The target is an SCP2 domain-containing protein from leotiomyceta, possibly a single domain of it, and the binder is a nanobody.

Target sequence: MAAAQAKRIQANCKIIWGADCDYNLEIETDDHVNYTCHVQKDFGDSYGPPLTMTSLCRTSEVAWAELDRMLGLWATQVKRGTPMTKDERLEIFGGPRGEHKKLLNTFMEYEERMGAKPT

Starting nanobody: QVQLQESGGGLVQPGGSLRLSCAASGFPFSLYLMSWVRQAPGEGREWVSYINNDTGFTYYARSVKGRFTIARDNVKNTLYLLMDSLKSDDTAVYYCARRDNGLFGPNPTFHWGQGTQVTVSS

Numbering runs sequentially along each chain, not by an antibody scheme. The site on the target spans strands bearing Glu28, Thr36, His38 and Met53, a loop with Pro49 and Pro50, and helices presenting Trp74, Arg89, Phe107 and Tyr110. All structures and binding outcomes here are computed, not measured.

Q: What happens when the nanobody takes Phe57 to Tyr and Phe110 to Ile?

A: The pair is predicted to impair binding. Originally, Phe57 in CDR2 lies across a target patch including Glu28, Thr36 and Leu56, while Phe110 in CDR3 meets target Pro49. The candidate cannot be placed reliably, so the cause is unclear, and the starting nanobody remains the working design.

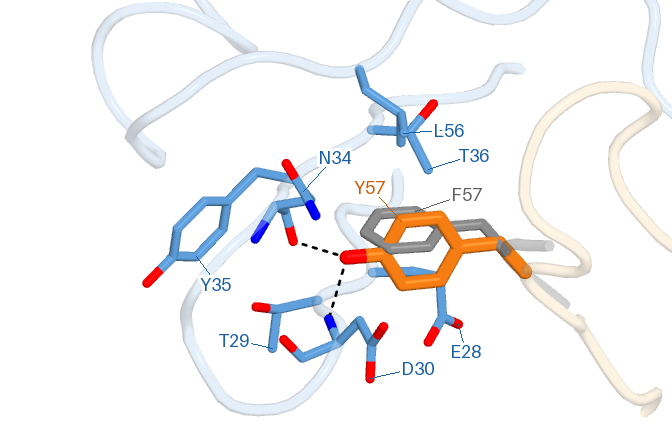
Phe57 to Tyr near target Glu28, Thr36 and Leu56, with the old side chain gray, the new one orange and target residues blue. These views use one predicted model apiece and draw its polar contacts as dashes; the discussion ignores those that don't recur across predictions.

Q: What about Tyr32 to Arg with Tyr50 to Gly?

A: This is predicted to impair binding severely. Tyr32 in CDR1 rests against target Phe107, and Tyr50 in CDR2 touches target Pro50 and hydrogen-bonds to His38. Both rings disappear, but without a dependable model of the complex, neither loss can be singled out.

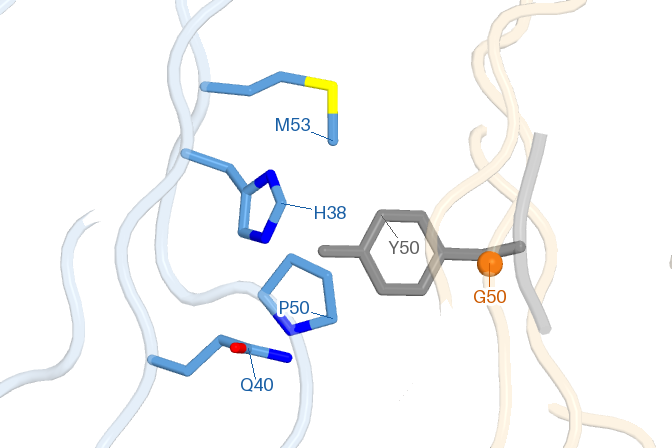
Tyr50 to Gly near target His38, Gln40, Pro50 and Met53.

Q: How do Thr55 to Trp and Phe110 to Ser fare?

A: They are predicted to impair binding. Thr55 in CDR2 only grazes target Leu56. Tryptophan may be too bulky there, or serine may cover target Pro49 less well than phenylalanine, though the new contacts are uncertain.

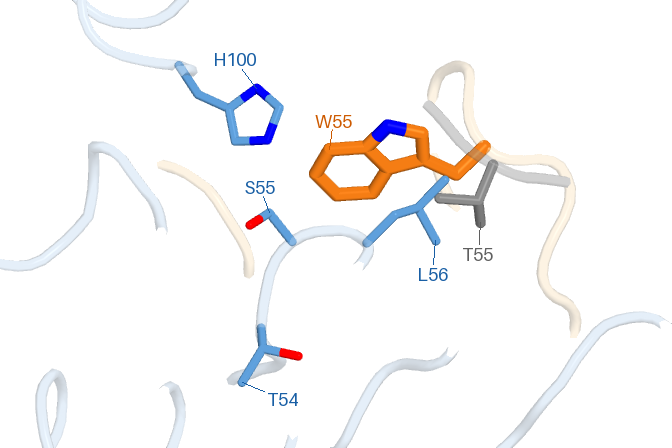
Thr55 to Trp near target Thr54, Ser55, Leu56 and His100.

Q: What do Pro28 to Asp and Leu31 to Trp do in CDR1?

A: They are predicted to improve binding greatly, and this candidate becomes the working design. Where Leu31 meets only target Phe107, Trp31 spreads along the helix over Leu103, Thr106, Phe107 and Tyr110. Asp28 keeps proline's contact with target Tyr110 and adds a backbone hydrogen bond to it. Binder Tyr32 also gains contact with that tyrosine, and binder Phe110 with target Pro50. Fuller coverage of the helix plausibly explains the gain, though each mutation's share is unknown.

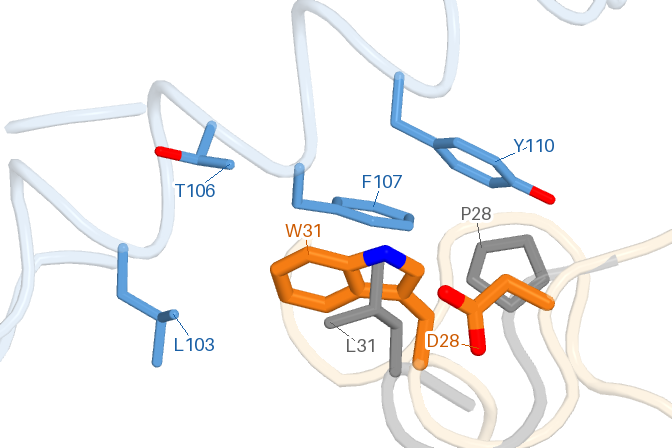
Leu31 to Trp and Pro28 to Asp beside target Leu103, Thr106, Phe107 and Tyr110.

Q: What follows from Leu33 to Phe and Gly102 to Ser?

A: Binding is predicted to be strongly impaired. In CDR1, Phe33 settles against target Met53, which leucine only brushes, while position 102 in CDR3 stays at the fringe of target Phe107. Elsewhere, binder Asn52, Tyr59 and Phe110 lose target Met53, Gln40 and Pro50, respectively, suggesting that added bulk unsettles the surrounding fit.

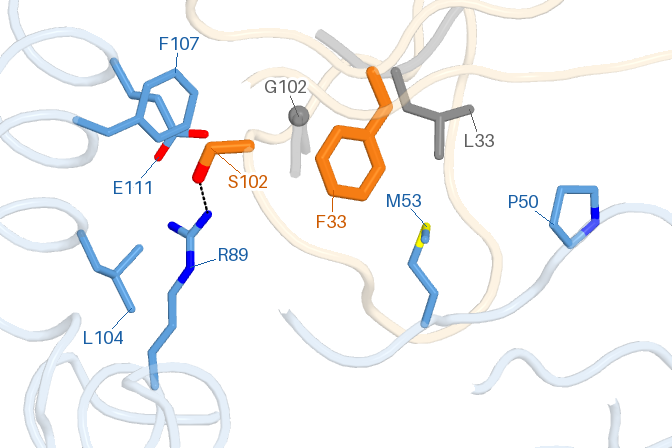
Leu33 to Phe and Gly102 to Ser with target Pro50, Met53 and Phe107.

Q: What about Trp31 to Phe with Phe104 to Met?

A: These mutations are predicted to impair binding. The smaller ring at 31 no longer reaches target Leu103. In CDR3, Met104 keeps the backbone hydrogen bond to target Arg89 but trades target Leu103, Leu104 and Phe107 for Phe93. Both thin the coverage of the same helix, a likely cost.

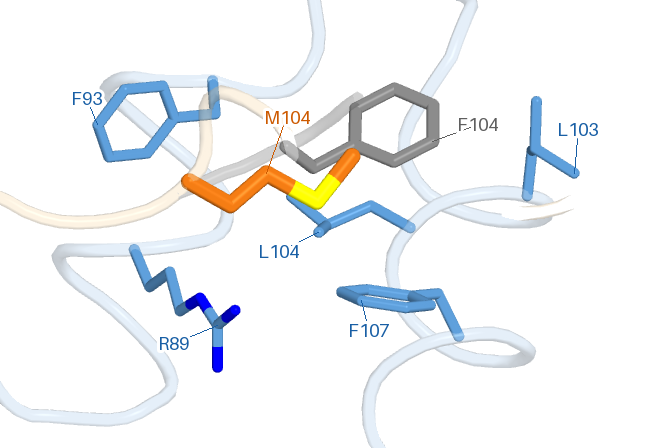
Phe104 to Met among target Arg89, Phe93, Leu103, Leu104 and Phe107.

Q: How does CDR3 respond to Gly105 to Glu and Pro106 to Tyr?

A: The combination is predicted to impair binding sharply. Replacing a glycine that makes little contact, Glu105 forms a salt bridge with target Arg89 but sits near Glu111, whose like charge may offset it. Tyr106 retains proline's contact with target Trp74 and loses Met84. Removing glycine and proline could also reshape the loop.

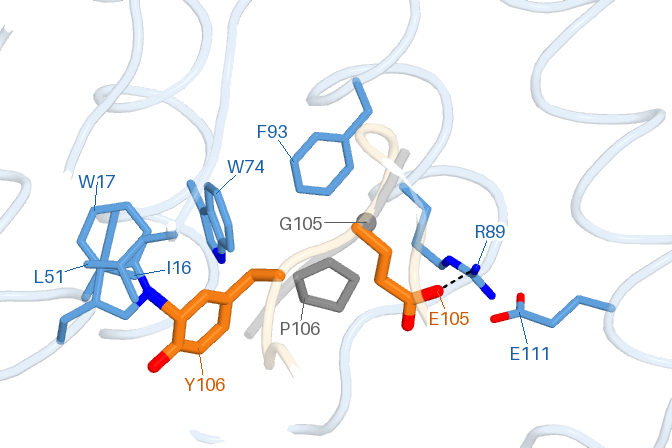
Gly105 to Glu and Pro106 to Tyr near target Trp74, Arg89 and Glu111.

Q: What comes of Phe57 to Lys and Arg99 to Ile?

A: Predicted binding is greatly impaired, and no trustworthy placement emerges. Lysine lacks the flat face that Phe57 lays on the target strands. Isoleucine's side chain cannot replace the hydrogen bonds from Arg99, in CDR3, to the backbone of target Pro50 and Leu51. Either loss could matter.

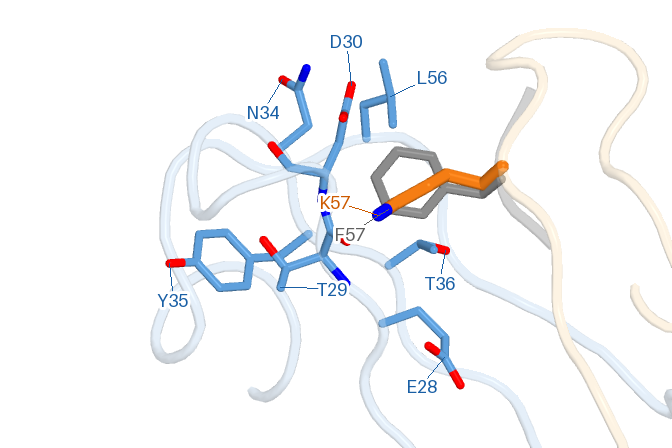
Phe57 to Lys, overlaid on the earlier design's pose, near target Glu28, Asp30 and Thr36.

Q: And Asn101 to Asp with Gly105 to Ser?

A: This candidate is predicted to impair binding. Both CDR3 positions skim the target near Arg89 before and after, and binder Phe57 loses target Tyr35. Asp101 might be repelled by target Glu111, but the contacts explain little.

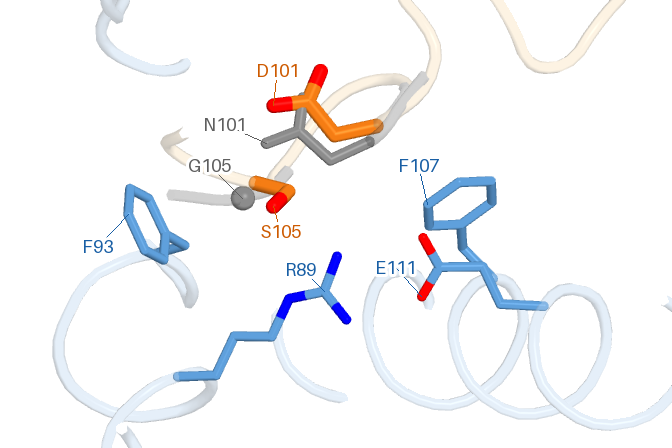
Asn101 to Asp and Gly105 to Ser near target Arg89, Phe93, Phe107 and Glu111.

Q: What if Leu33 to Phe comes with Tyr50 to Ser?

A: Together they are predicted to improve binding, and both join the working design. Phe33 presses on target Pro50 and Met53, which leucine hardly reaches. Ser50 gives up the hydrogen bond to target His38, while binder Tyr59 gains target Pro50. Binder Asn52 loses target Met53, and Phe57 loses target Asn34 and Tyr35. Since Phe33 fares poorly in the candidate retaining Tyr50, serine may make room for it, although that candidate also carries Ser102.

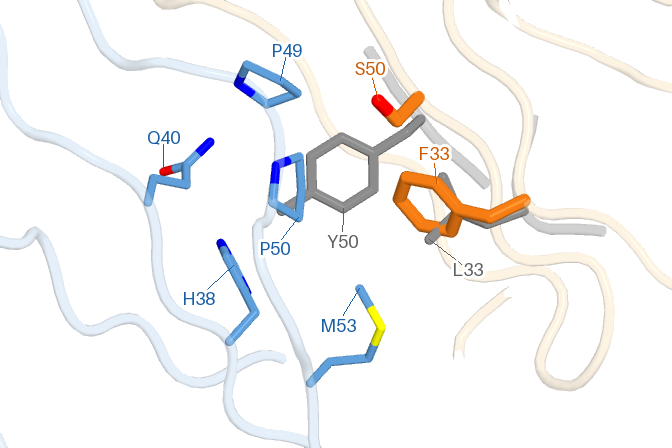
Tyr50 to Ser and Leu33 to Phe beside target His38, Pro50 and Met53.

Q: What is the effect of Trp31 to Thr and Thr55 to Leu?

A: They are predicted to impair binding heavily, leaving the complex's arrangement uncertain. Threonine is probably too small to span the target helix from Leu103 to Tyr110 as Trp31 does. Whether Leu55 keeps its predecessor's contact with target Leu56 is unknown.

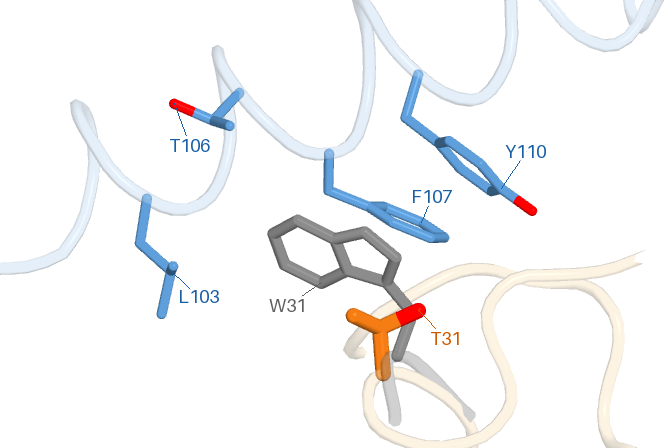
Trp31 to Thr, overlaid on the earlier design's pose, near target Leu103, Phe107 and Tyr110.

Q: How about Ser50 to Lys and Arg99 to Leu?

A: A large impairment of binding is predicted, with no reliable geometry to inspect. Lysine may crowd the space near target Pro50 that serine leaves open, and leucine cannot offer arginine's hydrogen bond to the backbone of target Leu51.

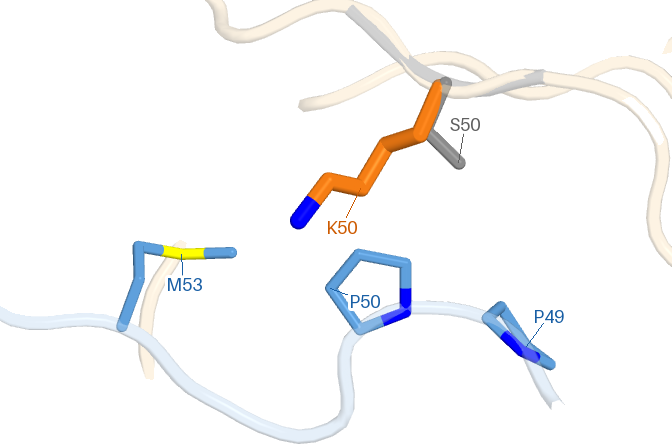
Ser50 to Lys, overlaid on the earlier design's pose, near target Pro49, Pro50 and Met53.

Q: What do Phe57 to Leu and Pro106 to Ile bring?

A: The pair is predicted to impair binding substantially. Of the target patch under Phe57, leucine keeps only Thr36. Ile106 holds target Met84 but leaves Trp74 for Arg89 and Phe93. New contacts elsewhere, including a backbone hydrogen bond between framework Trp47 and target Tyr47, apparently fail to compensate.

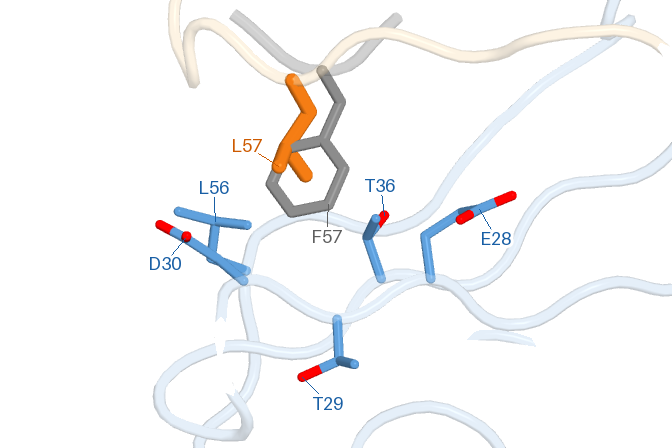
Phe57 to Leu near target Glu28, Thr29, Asp30, Thr36 and Leu56.

Q: What happens with Gly26 to Leu and Asn101 to Ile?

A: Binding is predicted to be severely impaired. Position 26 in CDR1 remains on the edge of target Met114, and position 101 stays similarly peripheral. Binder Pro106 loses target Trp74, hinting at a loop shift, but the local contacts do not account for so large an effect.

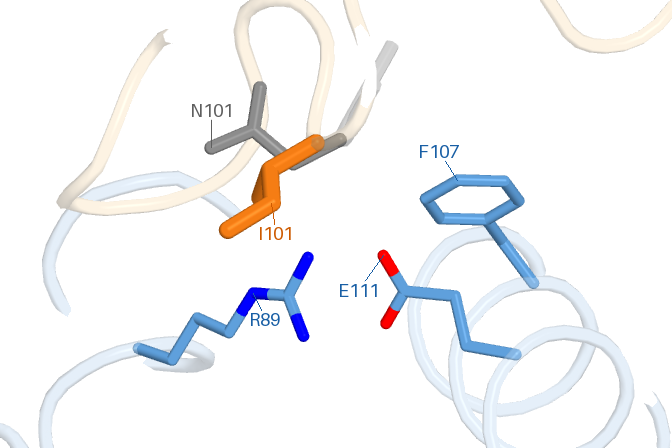
Asn101 to Ile near target Arg89, Phe107 and Glu111.

Q: What about restoring two starting residues, Asp28 to Pro and Trp31 to Leu?

A: The reversal is predicted to impair binding greatly. The backbone hydrogen bond to target Tyr110 vanishes, position 31 retreats to target Phe107 alone, and binder Pro106 loses target Trp74. This supports the value of the CDR1 pair without separating its members.

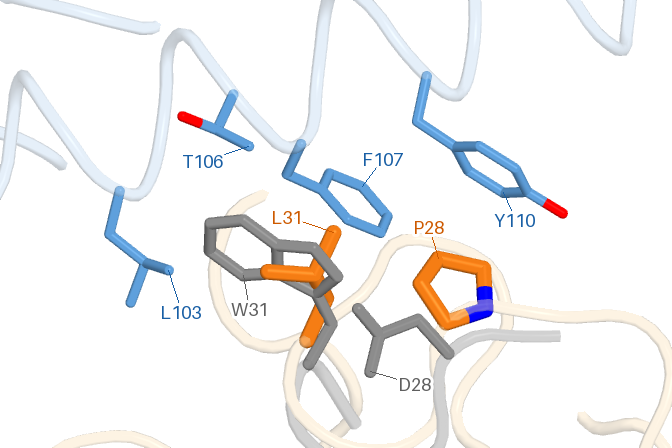
Trp31 to Leu and Asp28 to Pro beside target Leu103, Thr106, Phe107 and Tyr110.

Q: How do Asp28 to Val and Phe57 to His fare?

A: They are predicted to impair binding strongly. Val28 preserves both the packing and the backbone hydrogen bond with target Tyr110, whereas His57 keeps only target Glu28 from phenylalanine's patch. That makes the smaller, more polar ring the likelier cause.

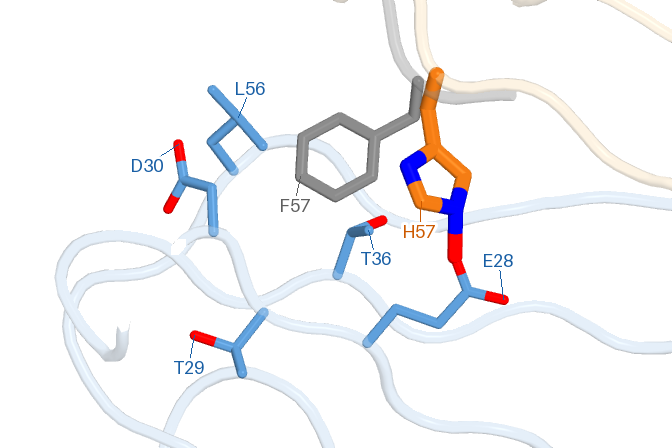
Phe57 to His near target Glu28, Thr29, Asp30, Thr36 and Leu56.

Q: Which design comes out best overall?

A: The one carrying Pro28 to Asp, Leu31 to Trp, Leu33 to Phe and Tyr50 to Ser. These are predicted to improve binding greatly over the start, with moderate confidence in the modelled interface.

Final nanobody: QVQLQESGGGLVQPGGSLRLSCAASGFDFSWYFMSWVRQAPGEGREWVSSINNDTGFTYYARSVKGRFTIARDNVKNTLYLLMDSLKSDDTAVYYCARRDNGLFGPNPTFHWGQGTQVTVSS

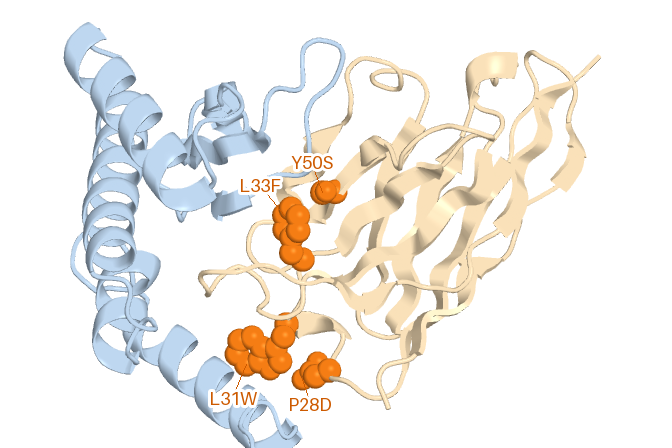
The final complex, with the target pale blue, the binder pale orange and side chains that differ from the start as orange spheres.

Q: What does this target want from a binder?

A: The predictions favor broad aromatic surfaces: binder Trp31, Tyr32 and Phe104 on the target helix around Phe107, Phe33 over target Pro50 and Met53, and Phe57 across the strands. Small Ser50 appears to suit Phe33, and Pro106 fits against target Trp74 and Met84. Hydrogen bonds involving backbone atoms link binder Asp28, Arg99 and Phe104 to target Tyr110, Leu51 and Arg89, respectively.

They disfavor shrinking binder Trp31, replacing Phe57, making position 99 aliphatic, or bringing acidic residues near target Glu111. Replacing the loop glycines at 26, 102 and 105 also looks risky despite their slight contact. Because every candidate pairs mutations, these single-position preferences remain inferences.